User: What is the target, and where does the binder sit on it?
Target sequence: MDKSISHDSTRLLRKIDQKMRRIEFVFRNTSRFLIAEEKFEVHQLLLEVSQLLLTLQRNSKMTPLAKELSLQLQNLQEQYNYSFCRGEVTGFLSE
Starting binder: MSEEELAEFVRRFARIHLLIVEYGRRNGGLRNYEELRRRVLEEYSPQMRIVREIFREERREAAQ

A model of the two together, with the target as the first chain:
Amino acid sequence: MDKSISHDSTRLLRKIDQKMRRIEFVFRNTSRFLIAEEKFEVHQLLLEVSQLLLTLQRNSKMTPLAKELSLQLQNLQEQYNYSFCRGEVTGFLSE
Amino acid sequence: MSEEELAEFVRRFARIHLLIVEYGRRNGGLRNYEELRRRVLEEYSPQMRIVREIFREERREAAQ
């Protein structure tokens, strides 16, 4: 048994994918603005994906991809925080 | 998991990134939406290349 890229990595990827699909669904079903509950959910999902990508980095075959996606996810989270927090909740974050 | 499935996984990241940029356009008045959209797609090209390299290495190992 042993093989495949592996069961553990595939499970992690599917878990990440499920969370990303949920994020996509939230944005597709919002007519204009995310309500506070939706904003919180998206924020939590992005943090969870970030953590799962760190776990995925432990797999030596997946390390390069997981590292690059983690960097892009950080950029994505920063853009989300600025767009999301601009005038709603955490105006103290940067200034 | 197949190469195509992993590539689609990476493309979903790009799509989510574009959705966030679009949300910012609606709420923050981004003026550069089309340019940012193109840049996001280009920035995910290295990840797509890495996906190909992962499966190229697997084919090499399987042949040995």

Expert: The target is a Bacillus protein annotated as a group-specific protein, possibly just one domain of it. The site is mostly helical, with nonpolar side chains among charged ones and loops alongside. The 64-residue minibinder lays two helices against it. All structures and binding changes here come from computational predictions, not measurements.

User: Would E58V strengthen the binder's grip on the target?

Expert: Yes, it is predicted to strengthen binding. Glu58, in the binder's second helix, only grazes target Ile5 and Lys61, whereas valine rests against target Lys3 and Ser4. Binder Met1 also gains contact with target Ile5 and Thr10, though a few contacts elsewhere drop away. A compact nonpolar side chain seems to suit the target's N-terminal loop. This mutant becomes the current lead.

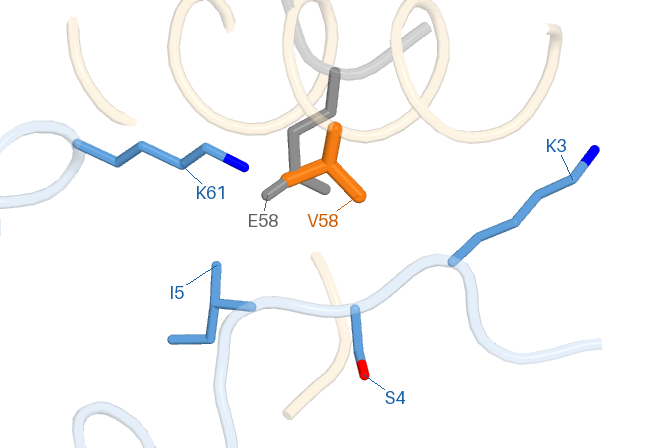
E58V is shown with the old side chain in gray, the new one in orange, and target Lys3, Ser4, Ile5 and Lys61 in blue. Each close-up shows one of several predicted models, with close polar atoms joined by dashes; the text goes by what most predictions agree on, which may be fewer bonds.

User: Is binding increased, decreased or unchanged by V58S?

Expert: Decreased, in the prediction. Serine gives up valine's packing against target Lys3 and Ser4 and merely brushes the latter. Both polar residues seen here trail valine, which suggests that the position needs nonpolar surface. Val58 stays.

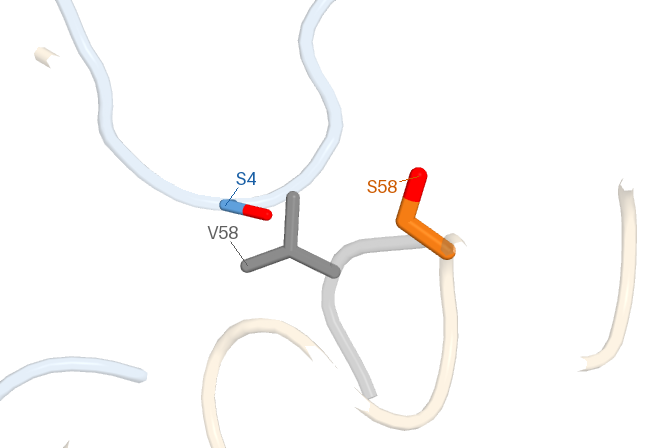
V58S is shown beside target Ser4, with the old binder laid onto the new pose.

User: Where does the E5K mutant land relative to the current lead?

Expert: On par in predicted binding. Glu5, in the binder's first helix, forms a salt bridge with target Arg14, while lysine finds no lasting partner. The bridge may be worth little, as is common when water competes for the charges. The mutation is not kept.

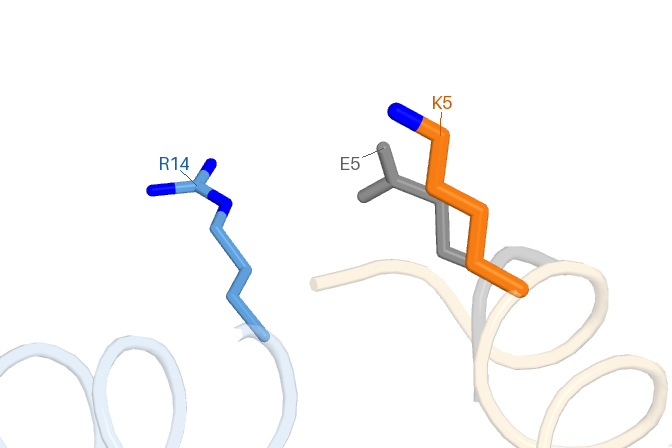
E5K is shown with target Arg14.

User: Is F55I a gain, a loss or neutral for binding?

Expert: A predicted loss. Phe55, in the binder's second helix, lies against target Ser4 and Ile5, but isoleucine hardly reaches Ile5. Binder Met1 also loses its hold on target Ile5 and Thr10. The ring probably spans a gap that the shorter side chain cannot, and Phe55 stays.

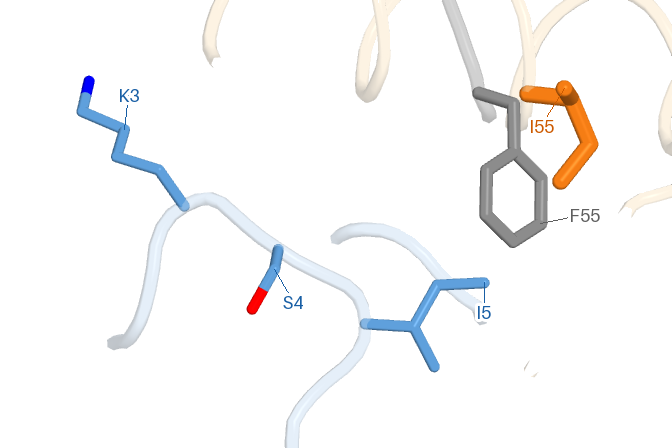
F55I is shown with target Lys3, Ser4 and Ile5.

User: Would M1F tighten the grip?

Expert: No, the modelled grip weakens. Met1, at the binder's N-terminal tip, touches target Ile5, Thr10 and Leu13, and its backbone hydrogen bonds to Thr10. Phenylalanine keeps all of this and adds target Arg14, but that arginine's salt bridge with binder Glu5 disappears. Since E5K loses the bridge without penalty, a poorer fit of the rigid ring may be the cause. Met1 is retained.

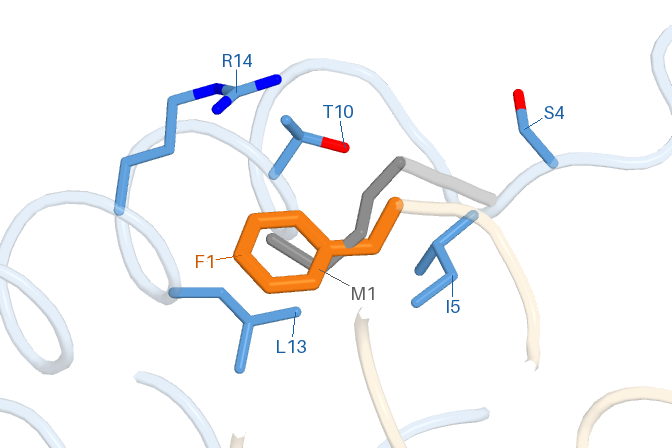
M1F is shown with target Ser4, Ile5, Thr10, Leu13 and Arg14.

User: How would you classify the effect of I54L?

Expert: Predicted binding is decreased. Ile54, in the binder's second helix, sits against target Met62 and Leu65. Leucine keeps Met62 but trades Leu65 for target Ile5, which binder Met1 no longer touches. The two side chains are the same size, so the position of the branch likely matters. The current lead keeps Ile54.

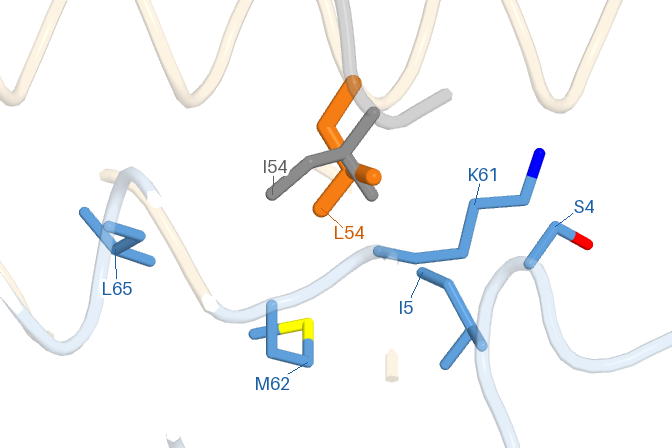
I54L is shown with target Ser4, Ile5, Lys61, Met62 and Leu65.

User: Where does E61W fall against the current lead?

Expert: Below it, by the prediction. Binder Glu61, near the end of the second helix, pairs with the opposite charge of target Lys61. Tryptophan leans on target Lys3 instead, and binder Met1 loses contact with target Ile5 and Thr10. The bulky ring apparently fails to repay these combined losses, so Glu61 stays.

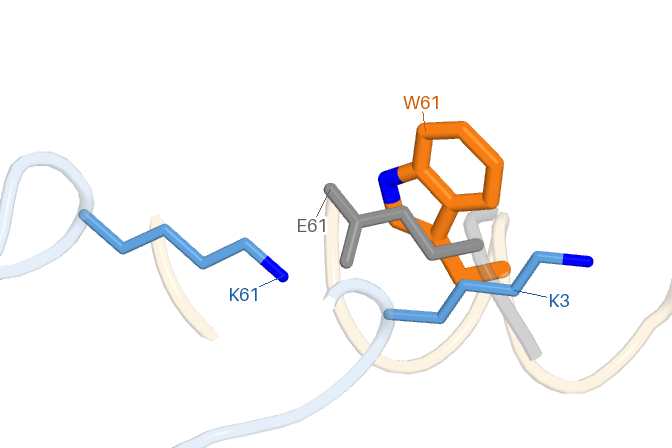
E61W is shown with target Lys3 and Lys61.

User: Label M1W as gain, loss or neutral.

Expert: A loss in computed binding. Tryptophan covers target Thr10, Leu13 and Arg14, but lacks methionine's contact with target Ile5 and its backbone hydrogen bond to Thr10. Binder Glu5 again loses its salt bridge. With both aromatic replacements faring worse, this spot seems to prefer a slim, flexible chain. Met1 remains.

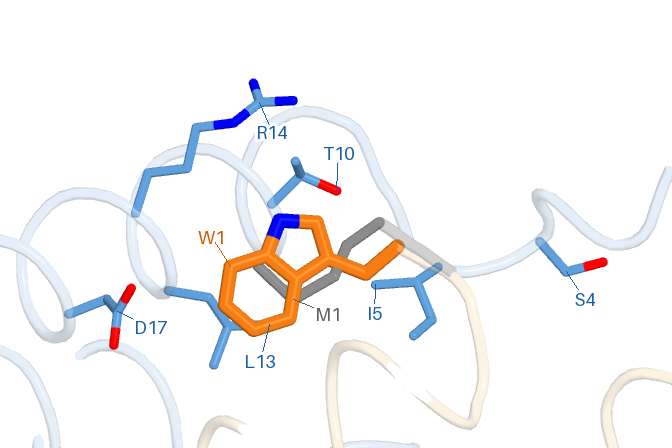
M1W is shown with target Ser4, Ile5, Thr10, Leu13, Arg14 and Asp17.

User: Would V21L strengthen binding?

Expert: Yes, stronger binding is predicted. Val21, in the binder's first helix, has no consistent contact with the target, and the longer leucine reaches target Gln79. That added packing plausibly explains the gain, which comes even though binder Met1 loses target Ile5 and its hydrogen bond to Thr10. The current lead now carries E58V and V21L.

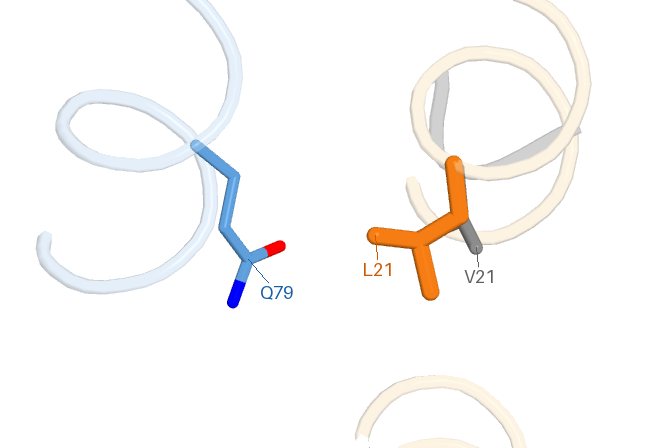
V21L is shown with target Gln79.

User: Does F9I leave binding increased, decreased or unchanged?

Expert: Increased, as modelled. Phe9, in the binder's first helix, meets target Leu13, Ile16, Asp17 and Leu69, and isoleucine keeps only Leu13 and Asp17. Farther along, binder Arg26 gains a hydrogen bond to the backbone of target Ser31. The local contacts do not explain the improvement, though a smaller side chain might let the helix settle better. F9I joins the current lead.

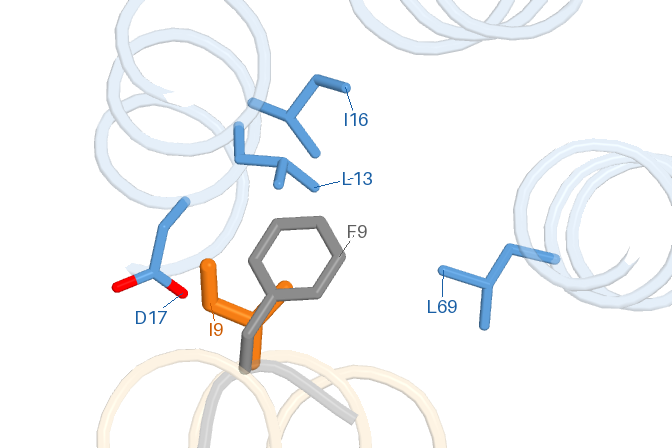
F9I is shown with target Leu13, Ile16, Asp17 and Leu69.

User: How does A14S compare with the current lead?

Expert: It is predicted to be on par. Ala14, in the binder's first helix, just skims target Gln72, and serine forms a hydrogen bond with it. Meanwhile, binder Arg26 loses its bond to target Ser31. A new hydrogen bond often only replaces one with water, which may apply here. Ala14 stays.

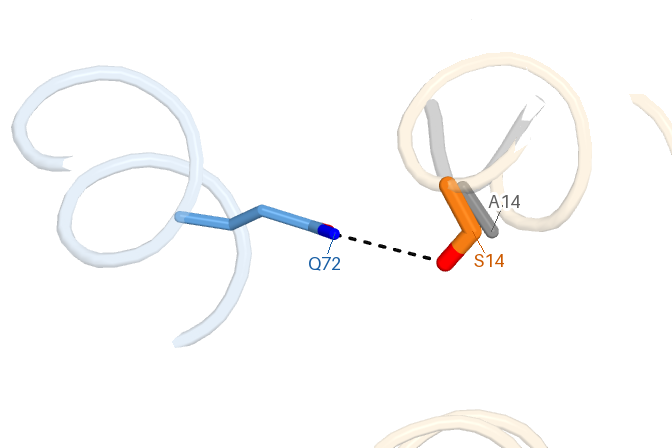
A14S is shown with target Gln72.

User: Is F13M a gain, a loss or neutral?

Expert: Neutral, in the prediction. Phe13, midway along the binder's first helix, nestles among target Ile16, Met20, Val49, Leu53 and Leu69. Methionine retains Met20 and Leu69 and turns to target Gln72 and Leu73. This hydrophobic patch appears to accept either large nonpolar side chain. The current lead keeps Phe13.

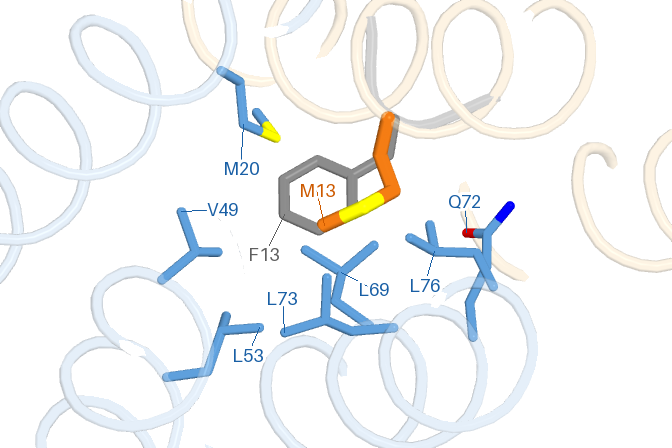
F13M is shown with target Met20, Val49, Leu53, Leu69, Gln72, Leu73 and Leu76.

User: Would Y23F improve the grip?

Expert: No, predicted binding stays roughly where it is. Tyr23, late in the binder's first helix, contacts target Phe27, Phe33, Leu34 and Phe84, and hydrogen bonds to the Leu34 backbone. Without the hydroxyl that bond is gone, and the ring lies against target Thr30, Arg32 and Phe84. The new packing may offset what is lost. Tyr23 is retained.

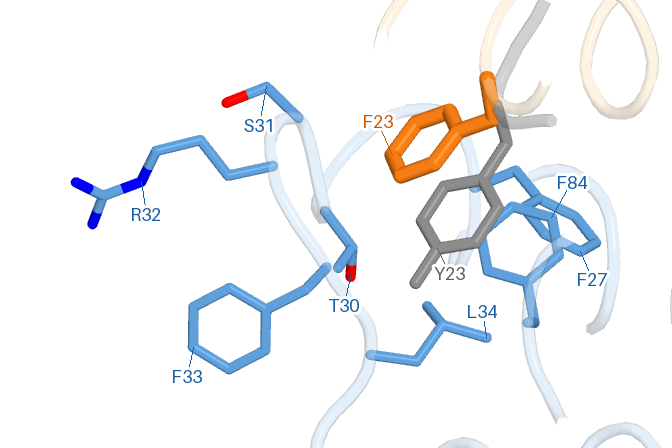
Y23F is shown with target Phe27, Thr30, Ser31, Arg32, Phe33, Leu34 and Phe84.

User: Classify the effect of N27F on binding.

Expert: Essentially unchanged, as computed. Asn27, at the end of the binder's first helix, touches target Phe33. Phenylalanine spreads onto target Ser31 and Arg32 as well, but neighbouring binder Arg26 loses its hydrogen bond to Ser31. The two effects may cancel, and the mutation is not carried forward.

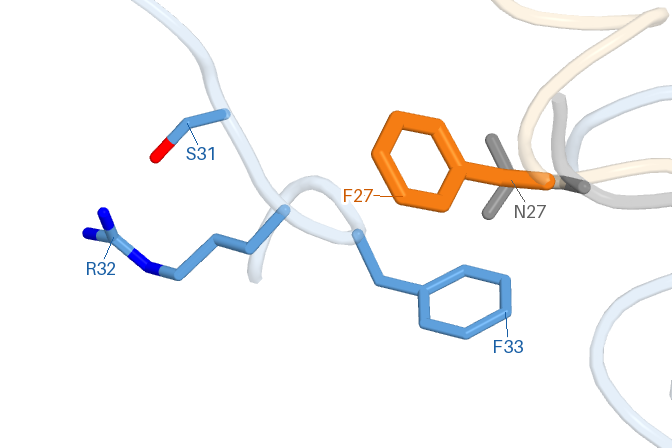
N27F is shown with target Ser31, Arg32 and Phe33.

User: Where does E61L land relative to the current lead?

Expert: About level in predicted binding. Leucine exchanges the salt bridge to target Lys61 for contact with target Asp2. The bridge therefore looks dispensable, and the E61W loss may owe more to tryptophan's bulk, although those mutants start from different leads. Binder Glu61 stays.

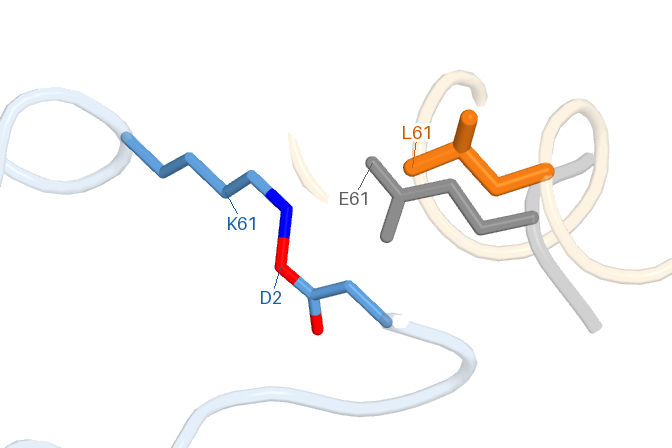
E61L is shown with target Asp2 and Lys61.

User: Which label fits L30I: gain, loss or neutral?

Expert: Neutral is the prediction. Leu30, in the loop between the binder's helices, makes no sustained contact with the target, and isoleucine only grazes target Ser83. The position is probably too peripheral for this swap to matter, and Leu30 remains.

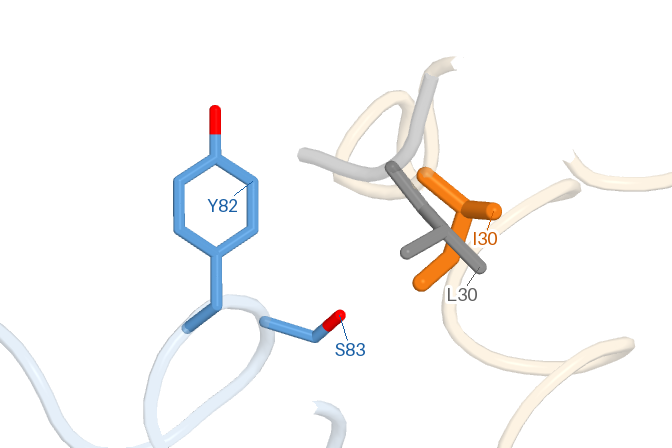
L30I is shown with target Tyr82 and Ser83.

User: Which design is best overall?

Expert: The one combining E58V, V21L and F9I. Its predicted binding is far better than the starting binder's, and its interface is modelled with confidence.
Its sequence: MSEEELAEIVRRFARIHLLILEYGRRNGGLRNYEELRRRVLEEYSPQMRIVREIFREVRREAAQ

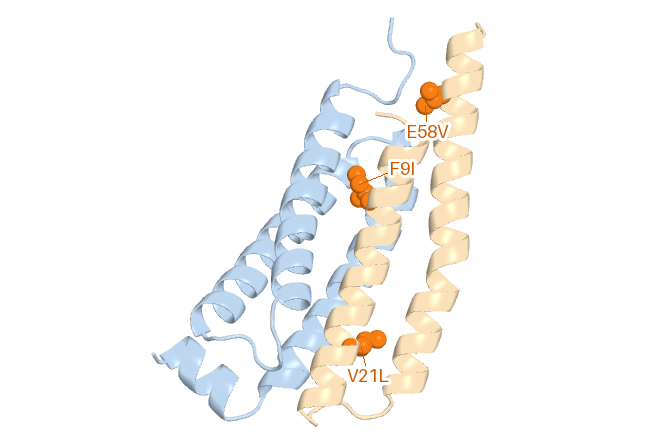
The whole complex is shown with the target in pale blue, the binder in pale orange, and binder Ile9, Leu21 and Val58 as orange spheres.

User: What does this target want from a binder?

Expert: The predictions favor a nonpolar face with carefully sized side chains. On the binder's first helix, that means isoleucine over phenylalanine at 9, phenylalanine or methionine at 13, and leucine at 21 to reach target Gln79. Binder Ile16, Leu19, Ile20 and an aromatic ring at 23 extend this face. Binder Arg12 pairs with target Asp17 and Glu24, binder Arg15 with that same glutamate, and binder His17 hydrogen bonds to target Gln72 and Gln79, though no mutant tests these three positions.

Around the target's N-terminal loop and its Met62 and Leu65, the predictions favor binder Ile54, Phe55 and Val58, with flexible Met1 nearby. They argue against aromatic rings at binder position 1, leucine at 54, isoleucine at 55, serine or glutamate at 58, and tryptophan at 61. The salt bridges from binder positions 5 and 61 and an extra hydrogen bond from 14 make little predicted difference, so side-chain fit appears to count for more than simply adding contacts.